# Redesigning an antibody Fv against a Pleosporales ABM domain-containing protein

The target is an ABM domain-containing protein from Pleosporales: MTYTGPSISLHVHITIDPSNVEKFLEALKPGYEGVIAEPENTYFEVFHNPENPGEFKFVENWNGTKEWFMNVQMKKPYYEPYLAITEPMFIKERTFEIWGRMPGKEWVSVKETN

The starting Fv, with heavy (HC) and light (LC) chains each numbered sequentially: VH: EVQLVESGGGLVQPGGSLRLSCAASGYIFSLSAIHWVRQAPGKGLEWIGGIWLIDGDTIFSPKFKGRFTISADTSKNTAYLQMNSLRAEDTAVYYCARSVHLPAFYYWGQGTLVTVSS VL: DIQMTQSPSSLSASVGDRVTITCRASSSDSDLVVHWYQQKPGKAPKLLIYSTSYLESGVPSRFSGSRSGTDFTLTISSLQPEDFATYYCQQFDSETDVVTFGQGTKVEIK

Co-folded model of the target and the binder:
């Protein structure tokens, strides 16, 4: 089934104490697995900053509106253990932005790699 | 360390009004919400409602919608419970509690007693 | 709204006993989770278990939570004197945005 409705990209920026990186990734894993199992999630990648070991970025693409994401997807219960475990690790408030994805395929290029 | 401090409880006559405050401190938060939960003497816990501090969105128990309102001053990290048309059955200890996102209450204040009596 | 029926309303047990407390949900939603609180007289509630089975920081490992069907269970594997308290379950219905507590279970030490 081809999705033709609105699509968004969520960009999350996280800063934790570097000593917690292993525990952070362990806590993230079940939430990550829950997210990528959702049919509306079309992309999820975790990035790190090599210059600052406790700094992470998530880029997530979703087939839906900002309103749908905030009112439906963000209410999934699998976020709670991740949030409860990791919130004490944050050095500063996590930030995120929501962007509209350009319609169609004109401005996206994905290459198959291993 | 997260701390919640309720204030504003006391004795009030039936039909009166009272505003409770819940001041939150010691946190770095992104999806935090403050909730109000009450407990009448010898009774169980009863959820009233909650407010997300980031955008002021509220959720309410249908039982209290209309008589009670919840607001926040995000610059002070403080939530308020405005109670109107108070009745004897509103006598309770009123707690504020904090969730990290959805309602699971990781932090609780000490409670403030409201007594509605003539 | 999802209703939570908590049982028993009270129980008496000896130190060392295994104690179970159950909350039955009116919904079979596989995504439903339940949180458990302990409350001692004159004190605010304290979170023990969140999201059905996660142990809150600082809570002894004798406490555990699980789900079977619509039944959610708090278990104390070996009751200690400090576990004398009232226990509450709690859920959130994301479709109605309503929070519900169970009516509580008072645990008394014989």
């Amino acid at each position: 089934m081809t999705y033709t409705g609105p699509s968004i990209s969520l960009h999350v920026h996280i800063t934790i104490d570097p000593s917690n990186v292993e525990k952070f990734l362990e806590a993230l894993k079940p939430g990550y697995e829950g997210v990528i199992a959702e049919p509306e999630n079309t992309y999820f990648e975790v990035f790190h900053n090599p210059e600052n070991p406790g700094e992470f970025k998530f880029v997530e693409n979703w087939n839906g509106t900002k309103e749908w994401f905030m009112n439906v997807q963000m209410k999934k219960p699998y976020y709670e253990p991740y949030l409860a475990i990791t919130e004490p690790m944050f050095i500063k408030e996590r930030t995120f932005e929501i962007w509209g994805r350009m319609p169609g395929k004109e401005w996206v290029s994905v290459k198959e790699t291993n | 360390e997260v701390q919640l401090v309720e204030s504003g409880g006391g004795l009030v006559q039936p039909g009166g009004s009272l505003r409770l405050s819940c001041a939150a401190s010691g946190y770095i938060f992104s999806l935090s919400a403050i909730h109000w939960v009450r407990q009448a003497p010898g009774k169980g816990l009863e959820w009233i409602g909650g407010i997300w501090l980031i955008d002021g969105d509220t959720i309410f128990s249908p039982k209290f919608k209309g008589r009670f309102t919840i607001s926040a001053d995000t610059s002070k990290n403080t939530a308020y419970l405005q109670m109107n048309s108070l009745r004897a059955e509103d006598t309770a200890v009123y707690y504020c509690a904090r969730s990290v996102h959805l309602p699971a209450f990781y932090y609780w204040g000490q409670g403030t007693l409201v007594t509605v009596s003539s | 709204d999802i209703q939570m029926t908590q049982s028993p309303s009270s129980l008496s047990a000896s130190v060392g006993d295994r104690v179970t407390i159950t909350c039955r949900a009116s919904s079979s939603d596989s995504d439903l989770v339940v949180h458990w609180y302990q409350q001692k007289p004159g004190k605010a509630p304290k979170l023990l278990i969140y999201s059905t089975s996660y142990l809150e920081s600082g809570v002894p490992s004798r406490f555990s939570g699980s789900r079977s069907g619509t039944d959610f269970t708090l278990t104390i594997s070996s009751l200690q004197p400090e576990d004398f308290a009232t226990y509450y379950c709690q859920q959130f219905d994301s479709e109605t945005d309503v929070v519900t507590f169970g009516q509580g279970t008072k645990v008394e030490i014989k």

All structures here are predictions, and the outcomes are computed from them rather than measured.

## 1. HC I28Y, S30Y and Y106K with LC S51W

HC I28 grazes target E93, to which the HC S30 backbone hydrogen-bonds. HC Y106 hydrogen-bonds to target E80 and touches A84, while LC S51 skims target P77, E80 and P81.

Substituting all four is predicted to be severely damaging. The mutant cannot be placed reliably on the target, so no contacts explain why.

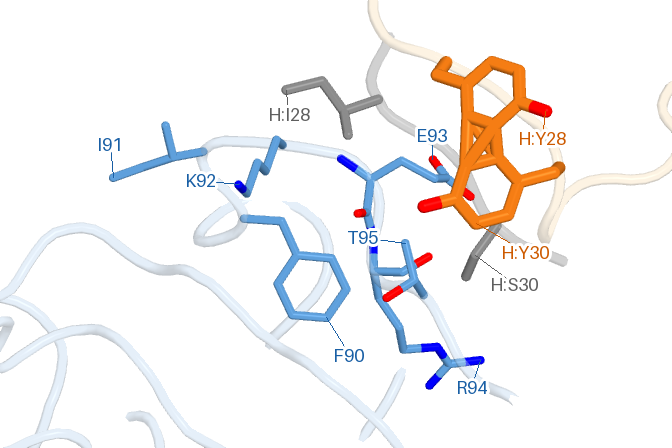
HC S30Y and I28Y overlaid on the earlier pose near target F90 to T95, with old side chains gray, new ones orange and target residues blue. Throughout, dashed lines are the polar contacts of just the one model drawn; the text goes by what most predictions agree on, which may be fewer bonds.

## 2. HC F29L, S30D and L31F with LC Y50K

HC F29, S30 and L31 meet target E87, E93 and R94 respectively, and LC Y50 rests on target P81 and A84.

The modelled interface deteriorates sharply. With no dependable pose, no single substitution can be blamed.

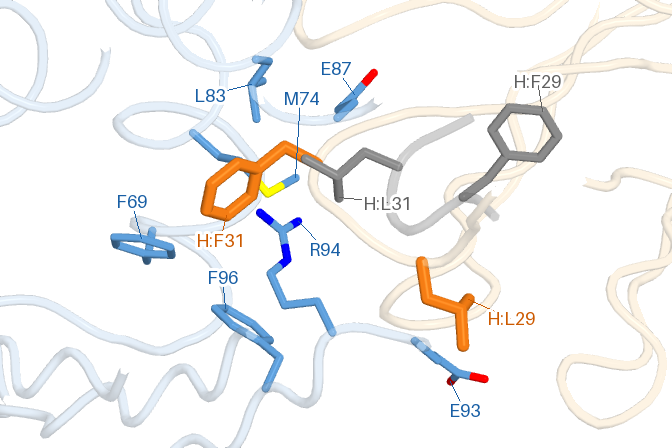
HC L31F and F29L near target E87, E93, R94 and F96.

## 3. LC D31E

LC D31 sits against target P77. Lengthening it by one carbon is predicted to be neutral, so aspartate stays.

The glutamate keeps that contact and forms a salt bridge with target K76, but also approaches target E38. Attraction and repulsion may cancel.

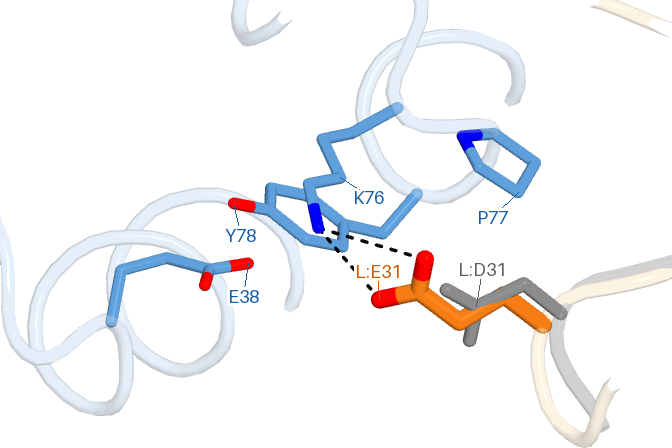
LC D31E among target E38, K76 and P77.

## 4. HC R98N, V100L, L102Y and A104Y

In CDR-H3, HC R98 forms a salt bridge with target E87, and HC V100 contacts target L83, A84 and E87. HC L102 meets target K75, while HC A104 brushes target E80.

The result is a large predicted loss, with no trustworthy pose. Removing the charge pair or crowding the helical surface could each contribute.

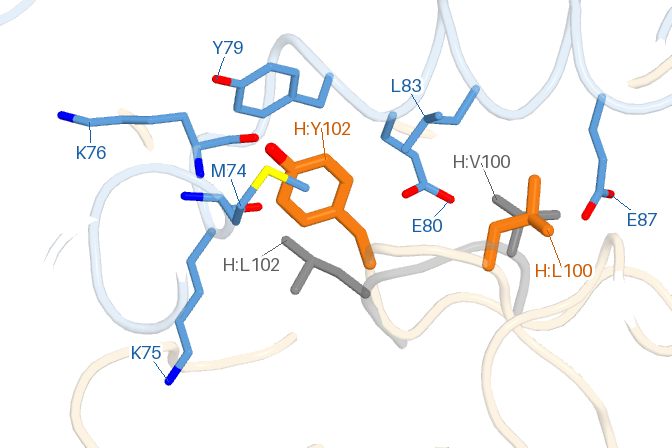
HC V100L and L102Y overlaid on the earlier pose near target K75, E80, L83 and E87.

## 5. LC D97W

LC D97, in CDR-L3, makes a salt bridge with target K75. With tryptophan here, predicted affinity decreases.

The ring lies against the lysine, which loses contact with LC S94, while HC L102 gains contacts with target E80. Packing appears to be a poor replacement for a complementary charge.

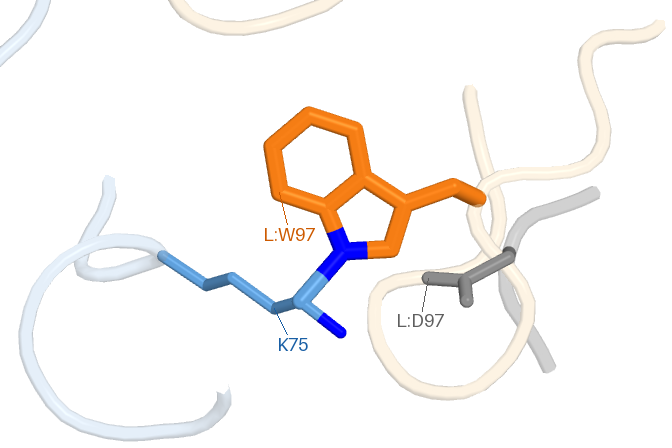
LC D97W beside target K75.

## 6. HC V100I

HC V100 lies on the target helix at L83, A84 and E87. Isoleucine is predicted to be beneficial, and this mutant becomes the current lead.

HC I100 touches target A84 and E87 and gains no partner, so the contacts alone do not explain the result. A slightly larger branched side chain may fill the space better.

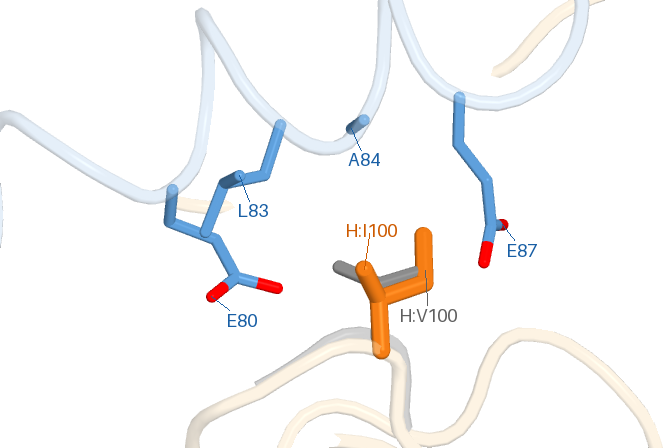
HC V100I near target L83, A84 and E87.

## 7. HC F29W with LC S51L

In the current lead, HC F29 contacts target E87, F90 and E93, while LC S51 only just reaches target P77, E80 and P81.

Enlarging both is predicted to be strongly deleterious. No reliable pose emerges, so crowding is only a guess.

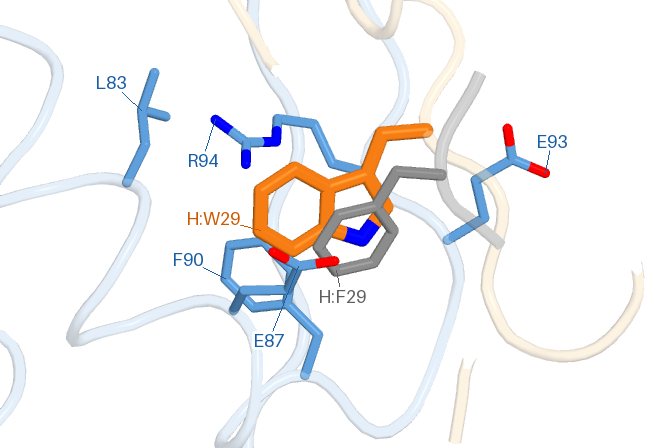
HC F29W near target E87, F90 and E93.

## 8. HC L31Q and D55F

HC L31 now touches target F96, and HC D55, in CDR-H2, has no consistent partner. The modelled interface improves, and both substitutions enter the current lead.

HC Q31 contacts target E93 and R94, hydrogen-bonding to the R94 backbone. HC F55 covers target M70, M74 and F96, a nonpolar patch that should suit a ring better than a carboxylate. Either could drive the gain, which comes despite contacts lost at HC F29 and S30.

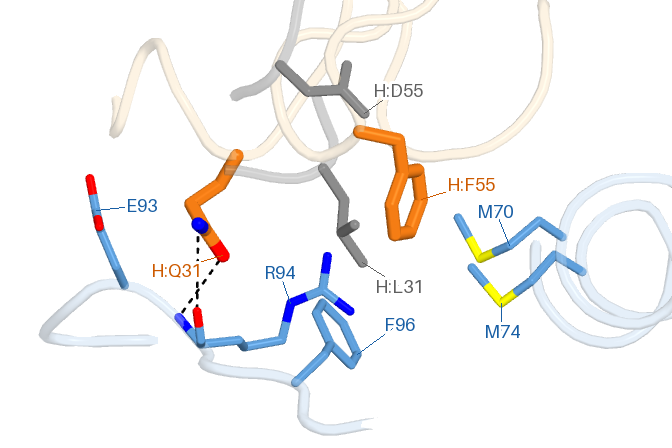
HC L31Q and D55F near target M70, M74, R94 and F96, with the old binder overlaid on the new pose.

## 9. HC I28K and F55M with LC Y50F and D97S

HC I28 meets target K92 and E93, and HC F55 occupies the nonpolar patch. LC Y50 rests on target P81 and A84, and LC D97 pairs with target K75.

This combination is predicted to be damaging and is dropped. HC K28 retains only target E93, and HC M55 only target M70. LC F50 preserves its packing, while LC S97 replaces the salt bridge with a hydrogen bond. Reduced patch coverage and the missing charge are both plausible causes.

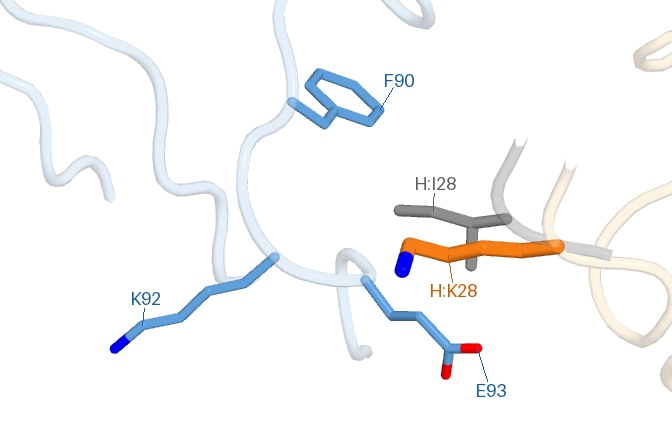
HC I28K near target F90, K92 and E93.

## 10. HC A104V with LC S94V

HC A104 hardly reaches target E80, and LC S94 lies against target K75. The two valines are predicted to be tolerated, leaving the current lead unchanged.

HC V104 makes fuller contact with target E80, and LC V94 still meets target K75. Extra nonpolar bulk beside these charged residues seems to add little.

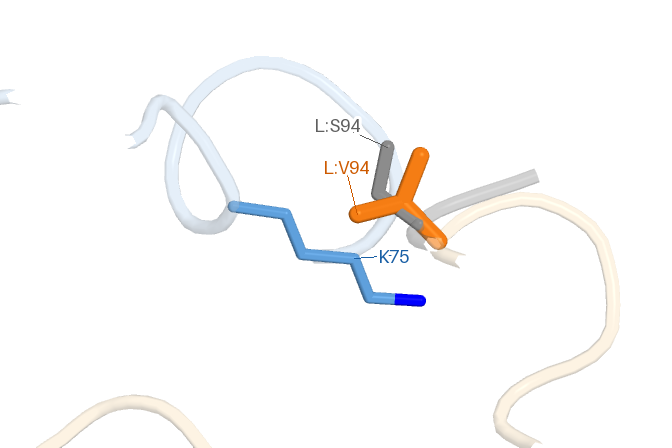
LC S94V beside target K75.

## 11. HC I28R, W52L, I54F and A104V

HC I28 contacts target K92 and E93, and HC W52 has no stable target contact. HC I54 touches target F96, and HC A104 grazes target E80.

Predicted affinity increases, and all four join the current lead. HC R28 adds packing on target I91 and a hydrogen bond to its backbone. HC F54 spans target R94 and F96, HC V104 meets target E80, and HC L52 remains unengaged.

These additions may outweigh the polar contacts lost at HC S30 and LC D31. HC R28 and F54 are plausible contributors, but neither is tested alone.

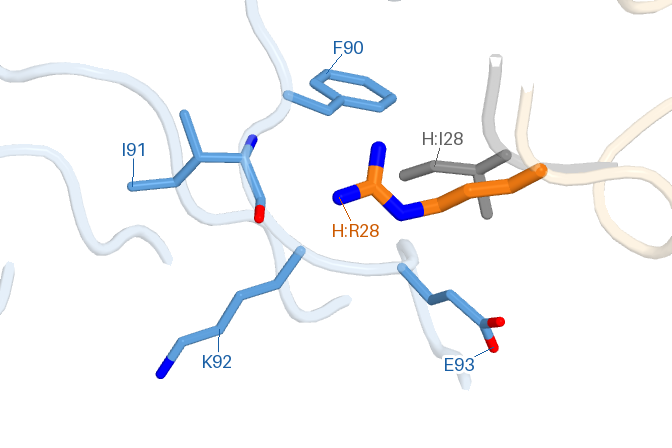
HC I28R beside target F90 to E93.

## 12. HC I100P

HC I100 now lies against target L83 and E87. Proline brings a large predicted loss.

HC P100 scarcely reaches target E87, and neighbouring HC H101 loses target Y79. Proline probably provides too little reach and may also distort the loop backbone.

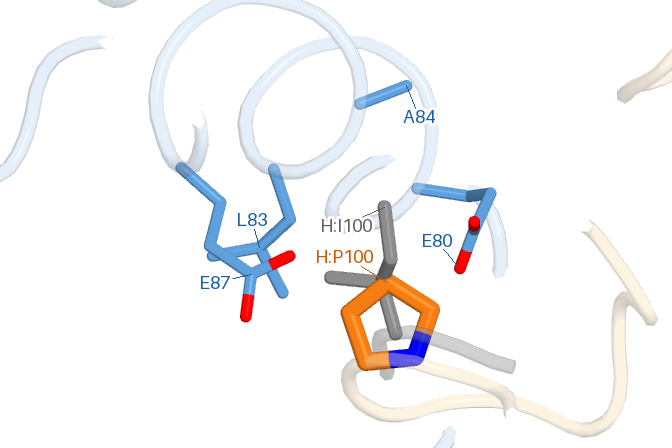
HC I100P near target L83, A84 and E87.

## 13. HC R28I, Q31L, I100V and L102F

HC R28 and Q31 hydrogen-bond to the target backbone at I91 and R94. HC I100 contacts target L83 and E87, and HC L102 meets target K75 and E80.

With three reversions and a new ring, the modelled interface deteriorates markedly. HC F102 adds target K76 and P77, and HC V100 keeps its partners. However, both of those backbone bonds vanish, and HC F54 and F55 lose target R94 and M74 respectively. These losses may outweigh the extra packing, or the ring itself may be disruptive.

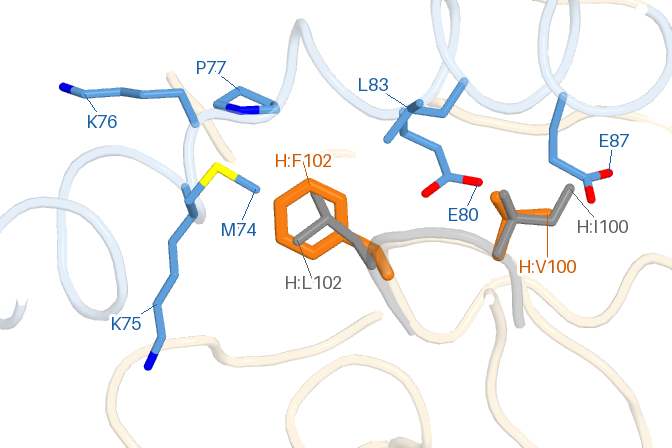
HC L102F and I100V near target K75, P77, E80, L83 and E87.

## 14. HC Y106F with LC Y50D

Both tyrosines touch target A84. HC Y106 also hydrogen-bonds to target E80, and LC Y50 covers target P81. The pair of substitutions is predicted to be highly deleterious.

HC F106 keeps its packing but lacks the hydrogen bond. LC D50 loses its packing and brings negative charge near target E80. Both changes plausibly make that glutamate harder to accommodate.

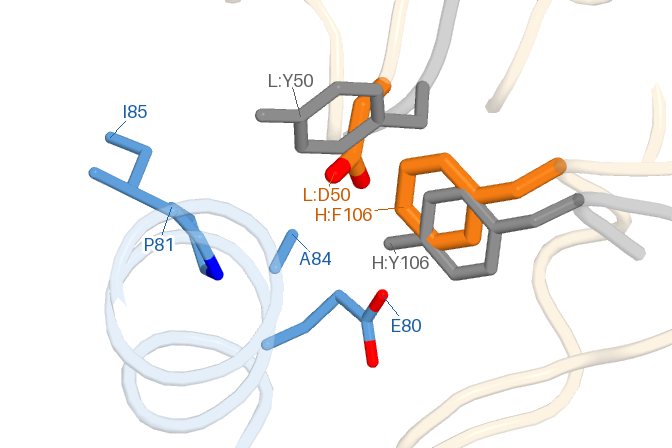
HC Y106F and LC Y50D near target E80, P81 and A84.

## What the predictions favor

Mutant 11 is the best design, a large predicted gain over the start. It carries HC I28R, L31Q, W52L, I54F, D55F, V100I and A104V: VH: EVQLVESGGGLVQPGGSLRLSCAASGYRFSQSAIHWVRQAPGKGLEWIGGILLFFGDTIFSPKFKGRFTISADTSKNTAYLQMNSLRAEDTAVYYCARSIHLPVFYYWGQGTLVTVSS VL: DIQMTQSPSSLSASVGDRVTITCRASSSDSDLVVHWYQQKPGKAPKLLIYSTSYLESGVPSRFSGSRSGTDFTLTISSLQPEDFATYYCQQFDSETDVVTFGQGTKVEIK

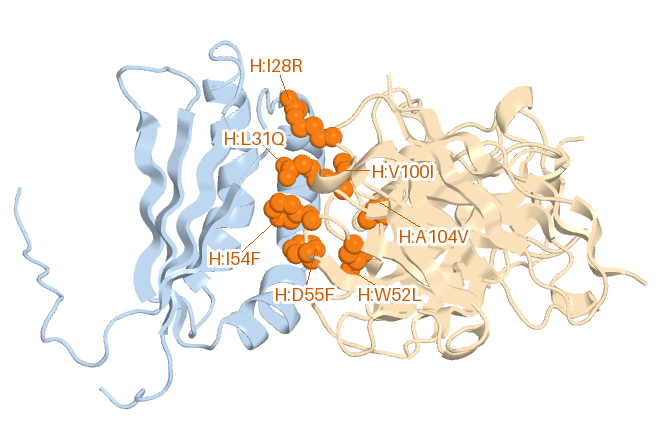
The final complex, with the target pale blue, the binder pale orange and side chains that differ from the start as orange spheres.

On the target's helical surface, the predictions favor nonpolar packing flanked by complementary polar groups. Single substitutions support isoleucine at HC 100 and keeping aspartate at LC 97, opposite target K75. The best design also retains HC R98 against target E87, HC H101 bonded to the target M74 backbone, and tyrosines at HC 106 and LC 50 around target E80, P81 and A84.

Combined substitutions suggest aromatic rings at HC 54 and 55, over target F96, M70 and M74. They also point to long hydrogen-bond donors at HC 28 and 31, reaching the target backbone at I91 and R94.

The predictions disfavor proline at HC 100 and giving up the salt bridge to target K75. Less certainly, they also argue against negative charge near target E80 and bulky residues at LC 51.